# A minibinder against an HPt domain

An asparagine stands out among the small side chains on one helical face of this HPt domain-containing protein from Alphaproteobacteria. Our 94-residue minibinder lays a sheet across that face. The structures, and every effect on binding described here, come from computational prediction rather than experiment.

Target: MNKTSETADLIDFSQIDALLSAAGRDGVNDIMRAFWRSTDNLTSQLKRQLEDEDFAEAARTSHAIKGSAANVGACLLSAAARSVETDCRNSDAASAIAAFDDLLSAYQETRRVLSAHIDDAA

Starting binder: MEIDKEIAEELKEIAKDLADDPEKVEKKYDVKFFGQKPDNGVLKLKLGGRTIVILYHYDDDDLDFWVWVKDKDGAKLYSIEIDDDEITITPLDN

Folding the sequences together gives this model.
Amino acid sequence: MNKTSETADLIDFSQIDALLSAAGRDGVNDIMRAFWRSTDNLTSQLKRQLEDEDFAEAARTSHAIKGSAANVGACLLSAAARSVETDCRNSDAASAIAAFDDLLSAYQETRRVLSAHIDDAA
Amino acid sequence: MEIDKEIAEELKEIAKDLADDPEKVEKKYDVKFFGQKPDNGVLKLKLGGRTIVILYHYDDDDLDFWVWVKDKDGAKLYSIEIDDDEITITPLDN
Repeated sequence: MNKTSETADLIDFSQIDALLSAAGRDGVNDIMRAFWRSTDNLTSQLKRQLEDEDFAEAARTSHAIKGSAANVGACLLSAAARSVETDCRNSDAASAIAAFDDLLSAYQETRRVLSAHIDDAA
Repeated sequence: MEIDKEIAEELKEIAKDLADDPEKVEKKYDVKFFGQKPDNGVLKLKLGGRTIVILYHYDDDDLDFWVWVKDKDGAKLYSIEIDDDEITITPLDN
């Protein structure tokens, strides 16, 4: 899929729009600020855990990213985190590292696109 | 943790009921649903003078929750994890 036709695969905007309806702009801003801080921290932890080959902890950290990303509609990020989790549970170091690189790319794009959407939703 | 123990215990009950049957939550609590997808949801309720917004995602028998709690002093976000009937609430920010 090309980049423009995969925006819906990247983010489920209906979830953020539901959050806006339930929590207002202030609530969405609070939730997303916490999400960015949590994901920054978890991806830093995951990087160290993979470098240390601590696959049990890496699987748990990946699971946390998967869940929080799904809750805010970050679909591609959530799927990438699931791949890292699976690779860690299989103790497949090379695949886990490759999946983590994909996770970081998905996170960067998610942050850019989702932040722009929230800014426009006023 | 800014949330008091009484609210934390109520959140654990809501999480358990959501894991069992989301429609039960609507009947048992005074809640409003938004974005009513089978696998995802956002619900809003008032509890102990606080506004609570729950984000949930249901994936392969995993149920993941983020709970935004707001009172007059501010707001805090929590992650709720359910593992073999064990419920853990973890603050996500400060």

The binder's third strand meets that asparagine, Asn71, while its fourth and fifth cover the target around Ile31. Each design is made from the baseline, the best binder so far.

## 1. Position 66

We begin with tryptophan 66 to glycine, removing a fourth-strand ring that rests against the target's Ile31, Phe35 and Ser68. If this mutation is made, the baseline is predicted to be roughly matched, so it stays. Glycine only grazes target Asn71, and the contacts don't explain why losing the ring costs so little.

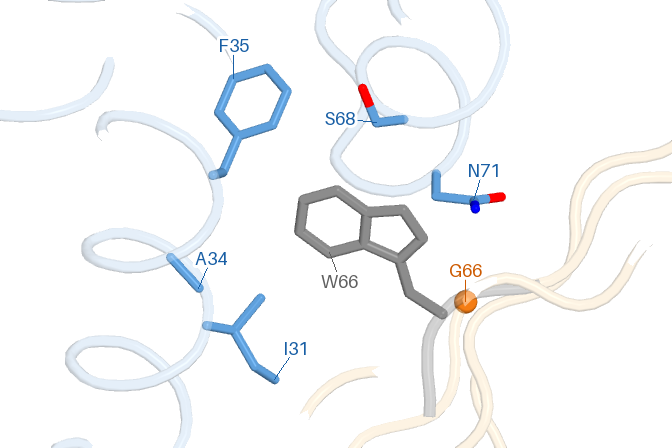
Tryptophan 66 (gray) to glycine (orange), with target Ile31, Phe35, Ser68 and Asn71 in blue. The close-ups each come from a single predicted structure, whose polar contacts are dashed; some don't hold up in repeat predictions, and the text doesn't count them.

## 2. Position 55

Leucine 55 to methionine changes a third-strand residue touching target Leu19, Ile31 and Asn71. Against the baseline, predicted binding is better, and the mutation is kept. Methionine has the same partners, so its flexible chain may simply fit them better. The gain comes although binder Asp62 loses its salt bridge to target Lys66.

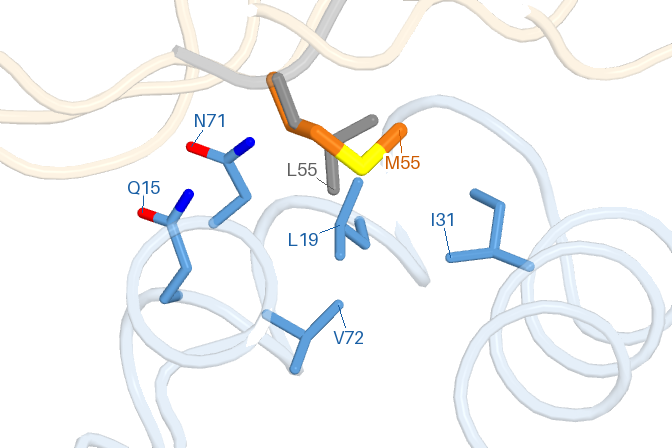
Leucine 55 to methionine, among target Leu19, Ile31 and Asn71.

## 3. Positions 34, 57 and 66

This design combines phenylalanine 34 to isoleucine, histidine 57 to aspartate and tryptophan 66 to leucine. On the target, the phenylalanine covers Ala18, Ser21 and Ala22, the histidine Ala70, and the tryptophan Ile31, Ala34, Phe35 and Ser68. For this binder, the set is computed to be about neutral and is dropped. Isoleucine loses target Ser21 and leucine meets only Ser68 and Asn71, but new backbone hydrogen bonds to Asn71 may compensate.

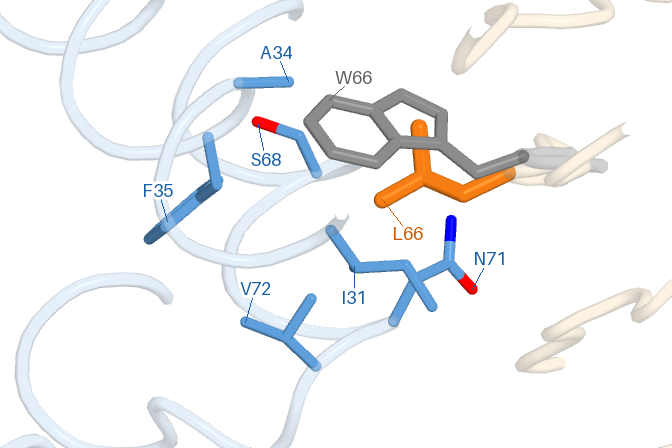
Tryptophan 66 to leucine, near target Ile31, Phe35, Ser68 and Asn71.

## 4. Positions 57 and 62

Histidine 57 to threonine, beside target Ala70, comes with aspartate 62 to serine, at a loop residue hydrogen-bonded to target His63. On assessment, the design is predicted to perform like the baseline, which stands. Threonine adds a hydrogen bond to target Asn71 while serine nearly lets go of His63, possibly an even trade.

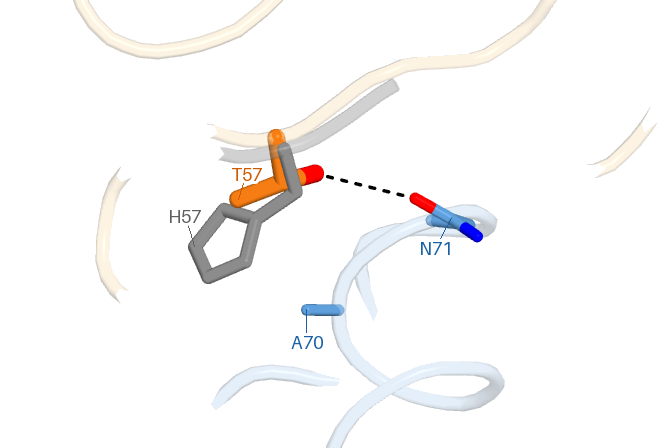
Histidine 57 to threonine, beside target Ala70 and Asn71.

## 5. Position 93

Aspartate 93 to leucine alters a loop residue with no lasting target partner. With this change we expect binding to equal the baseline's, and it is not kept. Leucine just brushes target Ala34, probably burying too little surface to matter.

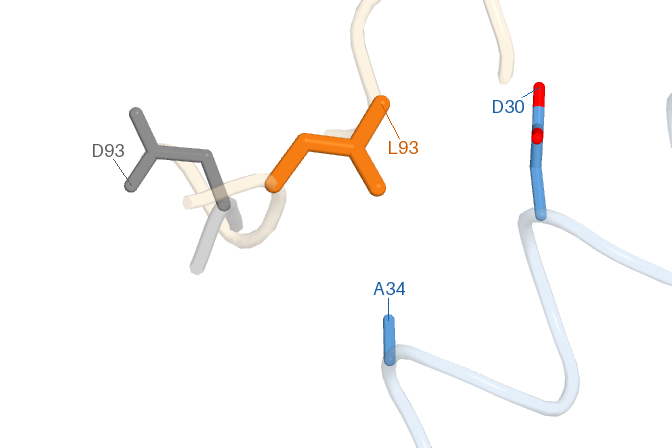
Aspartate 93 to leucine, near target Asp30 and Ala34.

## 6. Positions 34, 55 and 65

Here we have phenylalanine 34 to leucine, methionine 55 to histidine and phenylalanine 65 to tyrosine. The first sits on the target's Ala18 patch, the second among Leu19, Ile31 and Asn71, and the third hardly reaches Asn71. Relative to the baseline, predicted binding is far worse, and the set is discarded.

Histidine hydrogen-bonds to target Gln15 and Asn71 but loses Ile31. Leucine shifts toward target Ser14 and Gln15, and tyrosine finds no steady partner. A polar ring in a partly hydrophobic spot is a plausible cause, though the mutations can't be separated.

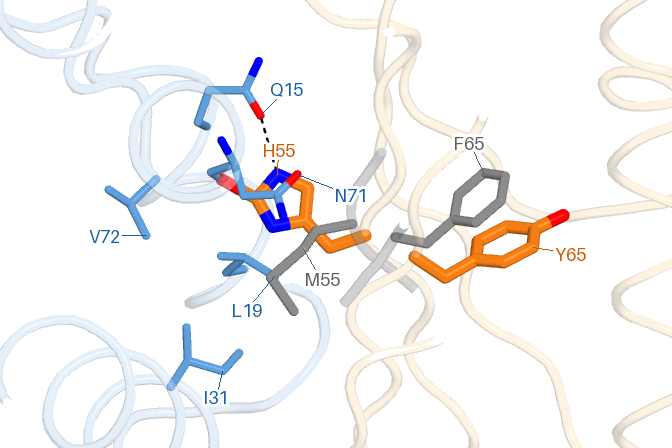
Methionine 55 to histidine and phenylalanine 65 to tyrosine, with target Gln15, Leu19, Ile31 and Asn71.

## 7. Positions 68 and 77

Tryptophan 68 to phenylalanine is paired with leucine 77 to phenylalanine. Both old residues touch target Ile31, and the tryptophan also covers Ala23 and Gly27 and hydrogen-bonds to Asp30. In this binder, the pair greatly hinders modelled binding and is rejected.

Both new rings gather at target Asp30 and Ile31. Binder Phe68 no longer reaches target Ala23 or Gly27 and has no donor for Asp30. That loss, extra bulk at 77, or both could be responsible.

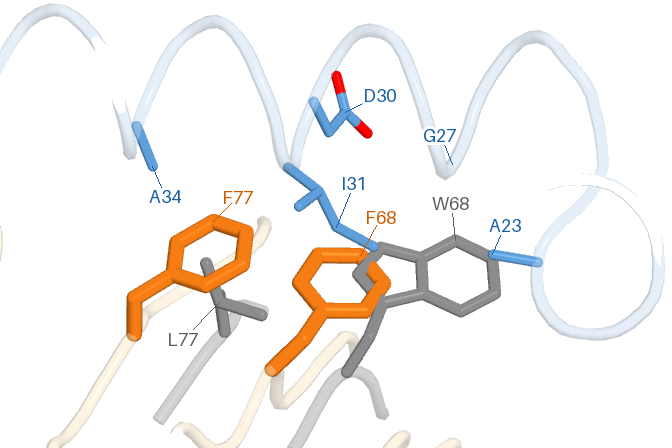
Tryptophan 68 and leucine 77 each to phenylalanine, with target Ala23, Gly27, Asp30 and Ile31.

## 8. Positions 64, 75 and 77

The mutations are aspartate 64 to valine, alanine 75 to serine and leucine 77 to valine. The old residues respectively skim target Asn71, skim Asp30 and lean on Ile31. Once assessed, the design is predicted to outperform the baseline, and replaces it.

Serine hydrogen-bonds to target Asp30, and binder Val77 fits against target Asp30, Ile31 and Ala34, while the valine at 64 still only skims Asn71. The third strand gains backbone hydrogen bonds to target Gln15 and Asn71. This suggests a better-seated sheet, though no single mutation can take the credit.

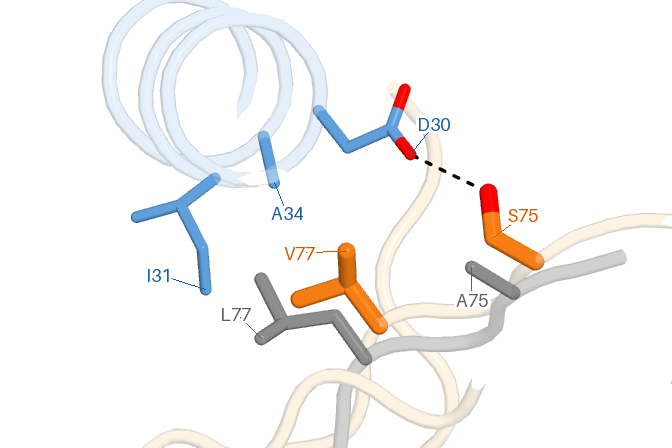
Leucine 77 to valine and alanine 75 to serine, with target Asp30, Ile31 and Ala34.

## 9. Position 55

Methionine 55 to asparagine replaces a side chain now touching target Gln15, Leu19, Asn71 and Val72. If this goes ahead, the baseline is expected to be the better binder, so methionine stays. Asparagine hydrogen-bonds to Gln15 and Asn71 but gives up Val72, and binder Tyr56 loses its backbone bond to Gln15. The new bonds probably don't repay the lost packing and the cost of stripping water from an amide.

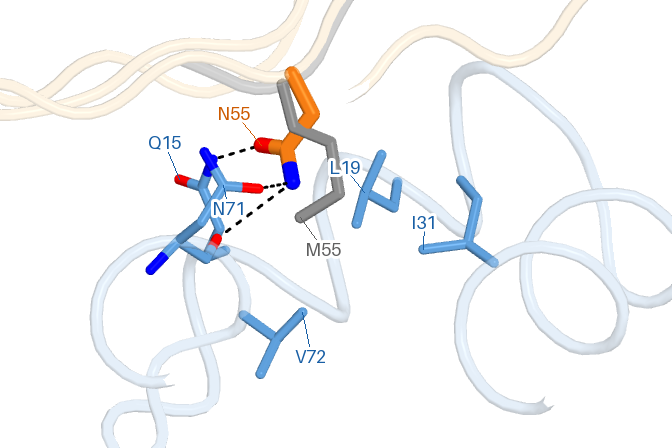
Methionine 55 to asparagine, among target Gln15, Leu19, Asn71 and Val72.

## 10. Positions 62 and 68

Aspartate 62 to serine joins tryptophan 68 to tyrosine; the old side chains hydrogen-bond to target His63 and Asp30, respectively. Compared with the baseline, predicted binding is equivalent, and neither is kept. Serine leaves the interface, but tyrosine retains target Ala23, Gly27, Ile31 and the Asp30 bond. Its hydroxyl apparently stands in for the indole NH, which phenylalanine cannot do.

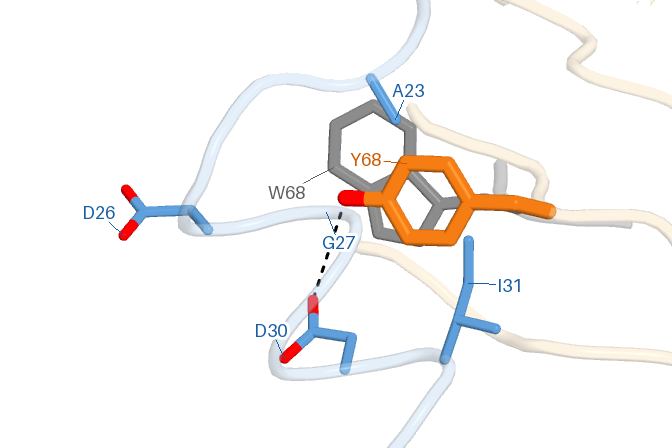
Tryptophan 68 to tyrosine, over target Ala23, Gly27, Asp30 and Ile31.

## 11. Positions 34, 36 and 66

This design carries phenylalanine 34 to isoleucine, glutamine 36 to glutamate and tryptophan 66 to glutamine. The rings cover the target's Ala18 and Ile31 patches, and the loop glutamine grazes Ser14. For this binder, the combination is predicted to hinder binding severely, and the baseline holds.

Isoleucine keeps only target Ala18, glutamate has no stable partner, and the new glutamine scarcely reaches Ser68 and Asn71. The third-strand backbone bonds gained in design 8 vanish. Since isoleucine 34 and glycine 66 are tolerated in earlier designs, I suspect the polar group at 66 or the new charge, but neither is tested alone.

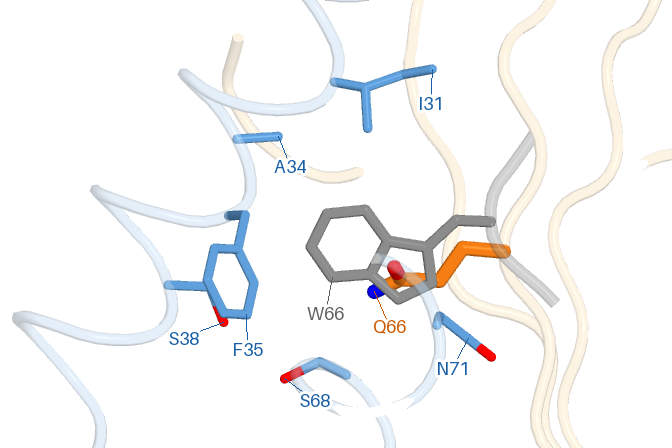
Tryptophan 66 to glutamine, near target Ile31, Phe35, Ser68 and Asn71.

## 12. Position 66

Tryptophan 66 to phenylalanine shrinks the ring lying on target Ile31, Ala34, Phe35 and Ser68. Assessed by prediction, this binder performs like the baseline, which remains. Phenylalanine trades Ala34 for Asn71 and Val72, further suggesting that the indole is dispensable here.

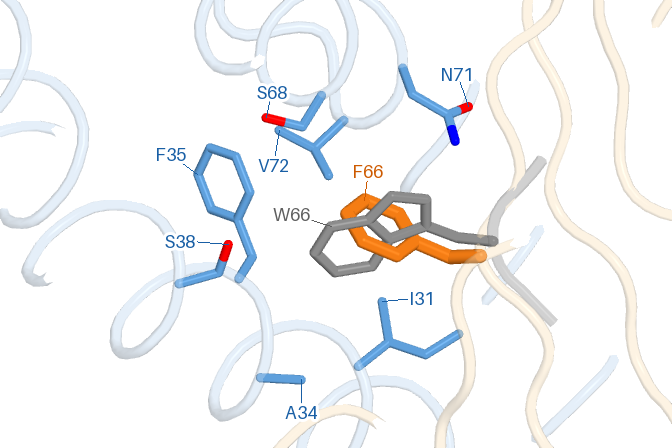
Tryptophan 66 to phenylalanine, with target Ile31, Phe35, Ser68, Asn71 and Val72.

## 13. Position 64

Valine 64 to asparagine changes a fourth-strand residue in glancing contact with target Asn71. If we make it, modelled binding stays about level, so valine is retained. Asparagine touches target Gly67 and hydrogen-bonds to Asn71 through backbone and side chain, perhaps only replacing bonds to water.

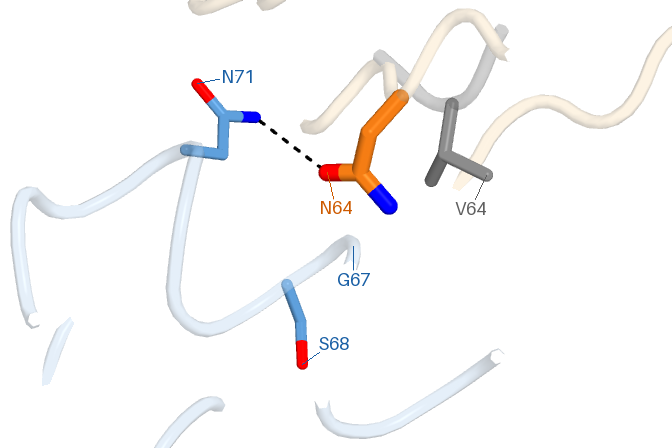
Valine 64 to asparagine, beside target Gly67, Ser68 and Asn71.

## 14. Positions 66 and 79

Tryptophan 66 to leucine, on the target's Ile31 patch, comes with serine 79 to methionine, at a fifth-strand position with no regular contact. Against the baseline, the prediction is better, and both are carried forward.

Leucine meets target Ile31, Ser68 and Asn71, and the binder backbone at 64 and 66 hydrogen-bonds to Asn71. Methionine lightly touches target Ser38, Ala64 and Ser68. It may use room that the tryptophan vacates, but the gain belongs to the pair.

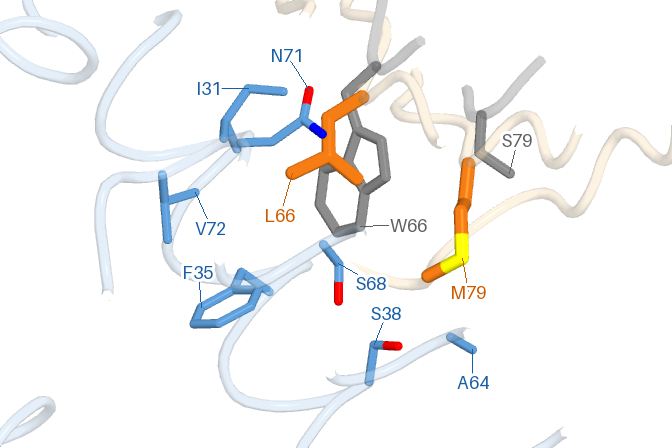
Tryptophan 66 to leucine and serine 79 to methionine, with target Ile31, Ser38, Ala64, Ser68 and Asn71.

## 15. Positions 37, 57 and 93

Now we take lysine 37 to arginine, histidine 57 to aspartate and aspartate 93 to leucine. The lysine forms a salt bridge with target Asp12 and a hydrogen bond with Ser14; the histidine touches Ala70, and the aspartate skims Arg33, Ala34 and Arg37. For this binder, the set is predicted to be neutral and is not adopted. The new arginine disengages, aspartate keeps target Ala70, and leucine settles on target Arg33, apparently minor exchanges at the rim.

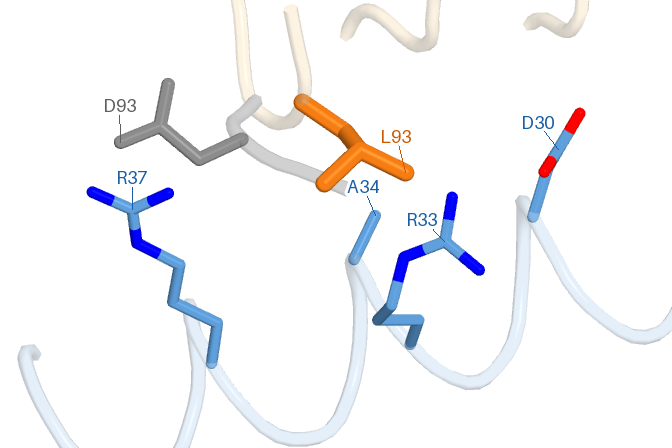
Aspartate 93 to leucine, near target Asp30, Arg33, Ala34 and Arg37.

## 16. Position 37

Lysine 37 to arginine alone changes the loop's link to target Asp12 and Ser14. On assessment, computed binding resembles the baseline's, so lysine stays. Arginine holds neither partner, which suggests those bonds contribute little, perhaps because water competes for them.

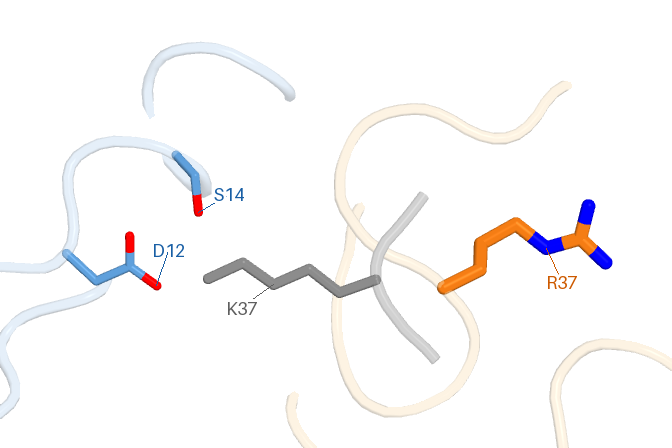
Lysine 37 to arginine, near target Asp12 and Ser14.

## 17. Positions 41, 57 and 77

Glycine 41 to histidine comes with histidine 57 to methionine and valine 77 to histidine. The glycine backbone hydrogen-bonds to target Gln15, the histidine touches Ala70, and the valine meets Asp30, Ile31 and Ala34. If these go ahead, the baseline is predicted to bind better, so it stands.

Binder His41 loses the backbone bond, methionine moves to target Gln15 and Asn71, and binder His77 hydrogen-bonds to target Asp30. Crowding at 41 or 77 could be the cause, though neither is isolated.

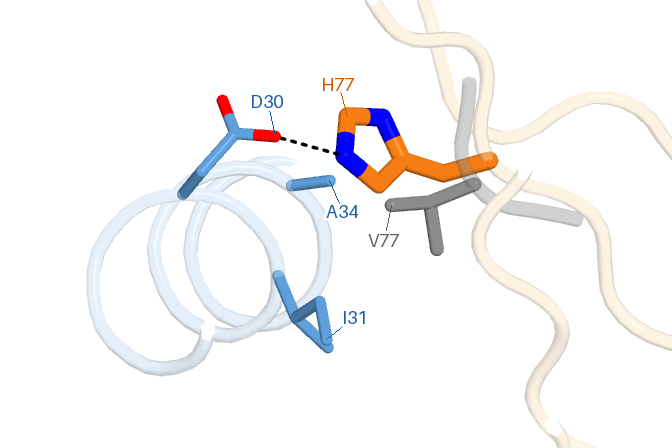
Valine 77 to histidine, against target Asp30, Ile31 and Ala34.

## What this target wants

Design 14 is the best overall, predicted to bind far better than the start, with a confidently modelled interface. Its new residues are Met55, Val64, Leu66, Ser75, Val77 and Met79.

Final binder: MEIDKEIAEELKEIAKDLADDPEKVEKKYDVKFFGQKPDNGVLKLKLGGRTIVIMYHYDDDDLVFLVWVKDKDGSKVYMIEIDDDEITITPLDN

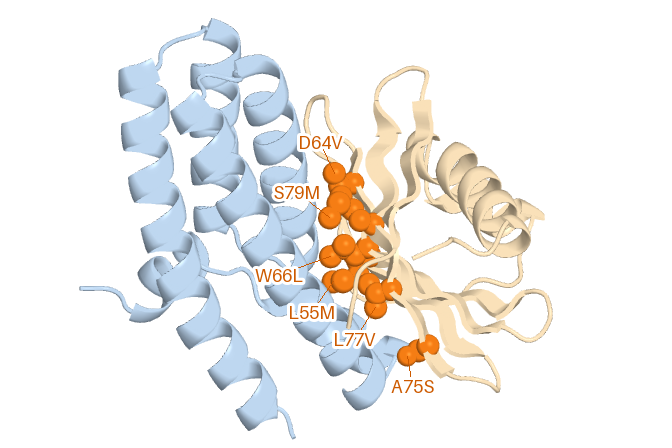
The final complex, with the target pale blue, the binder pale orange and side chains that differ from the start as orange spheres.

The predictions favor a sheet that covers target Leu19 and Ile31 with nonpolar side chains while its backbone hydrogen-bonds to target Gln15 and Asn71. The clearest preference is at binder position 55, where methionine beats both leucine and asparagine.

The other preferences rest largely on combined mutations. Binder position 68 seems to need an aromatic ring that can donate a hydrogen bond to target Asp30, supported by serine at 75 and a compact valine at 77. Position 66 tolerates sizes from glycine to tryptophan and does best as leucine alongside methionine 79. Binder Phe34 remains over target Ala18, Ser21 and Ala22, though its own contribution is never isolated.

The predictions argue against polar side chains at 55 and, less certainly, glutamine at 66, rings at 77 and bulk at 41. Changes in the binder's loops at 37, 62 and 93 make little predicted difference, and extra side-chain hydrogen bonds alone are a poor guide to improvement.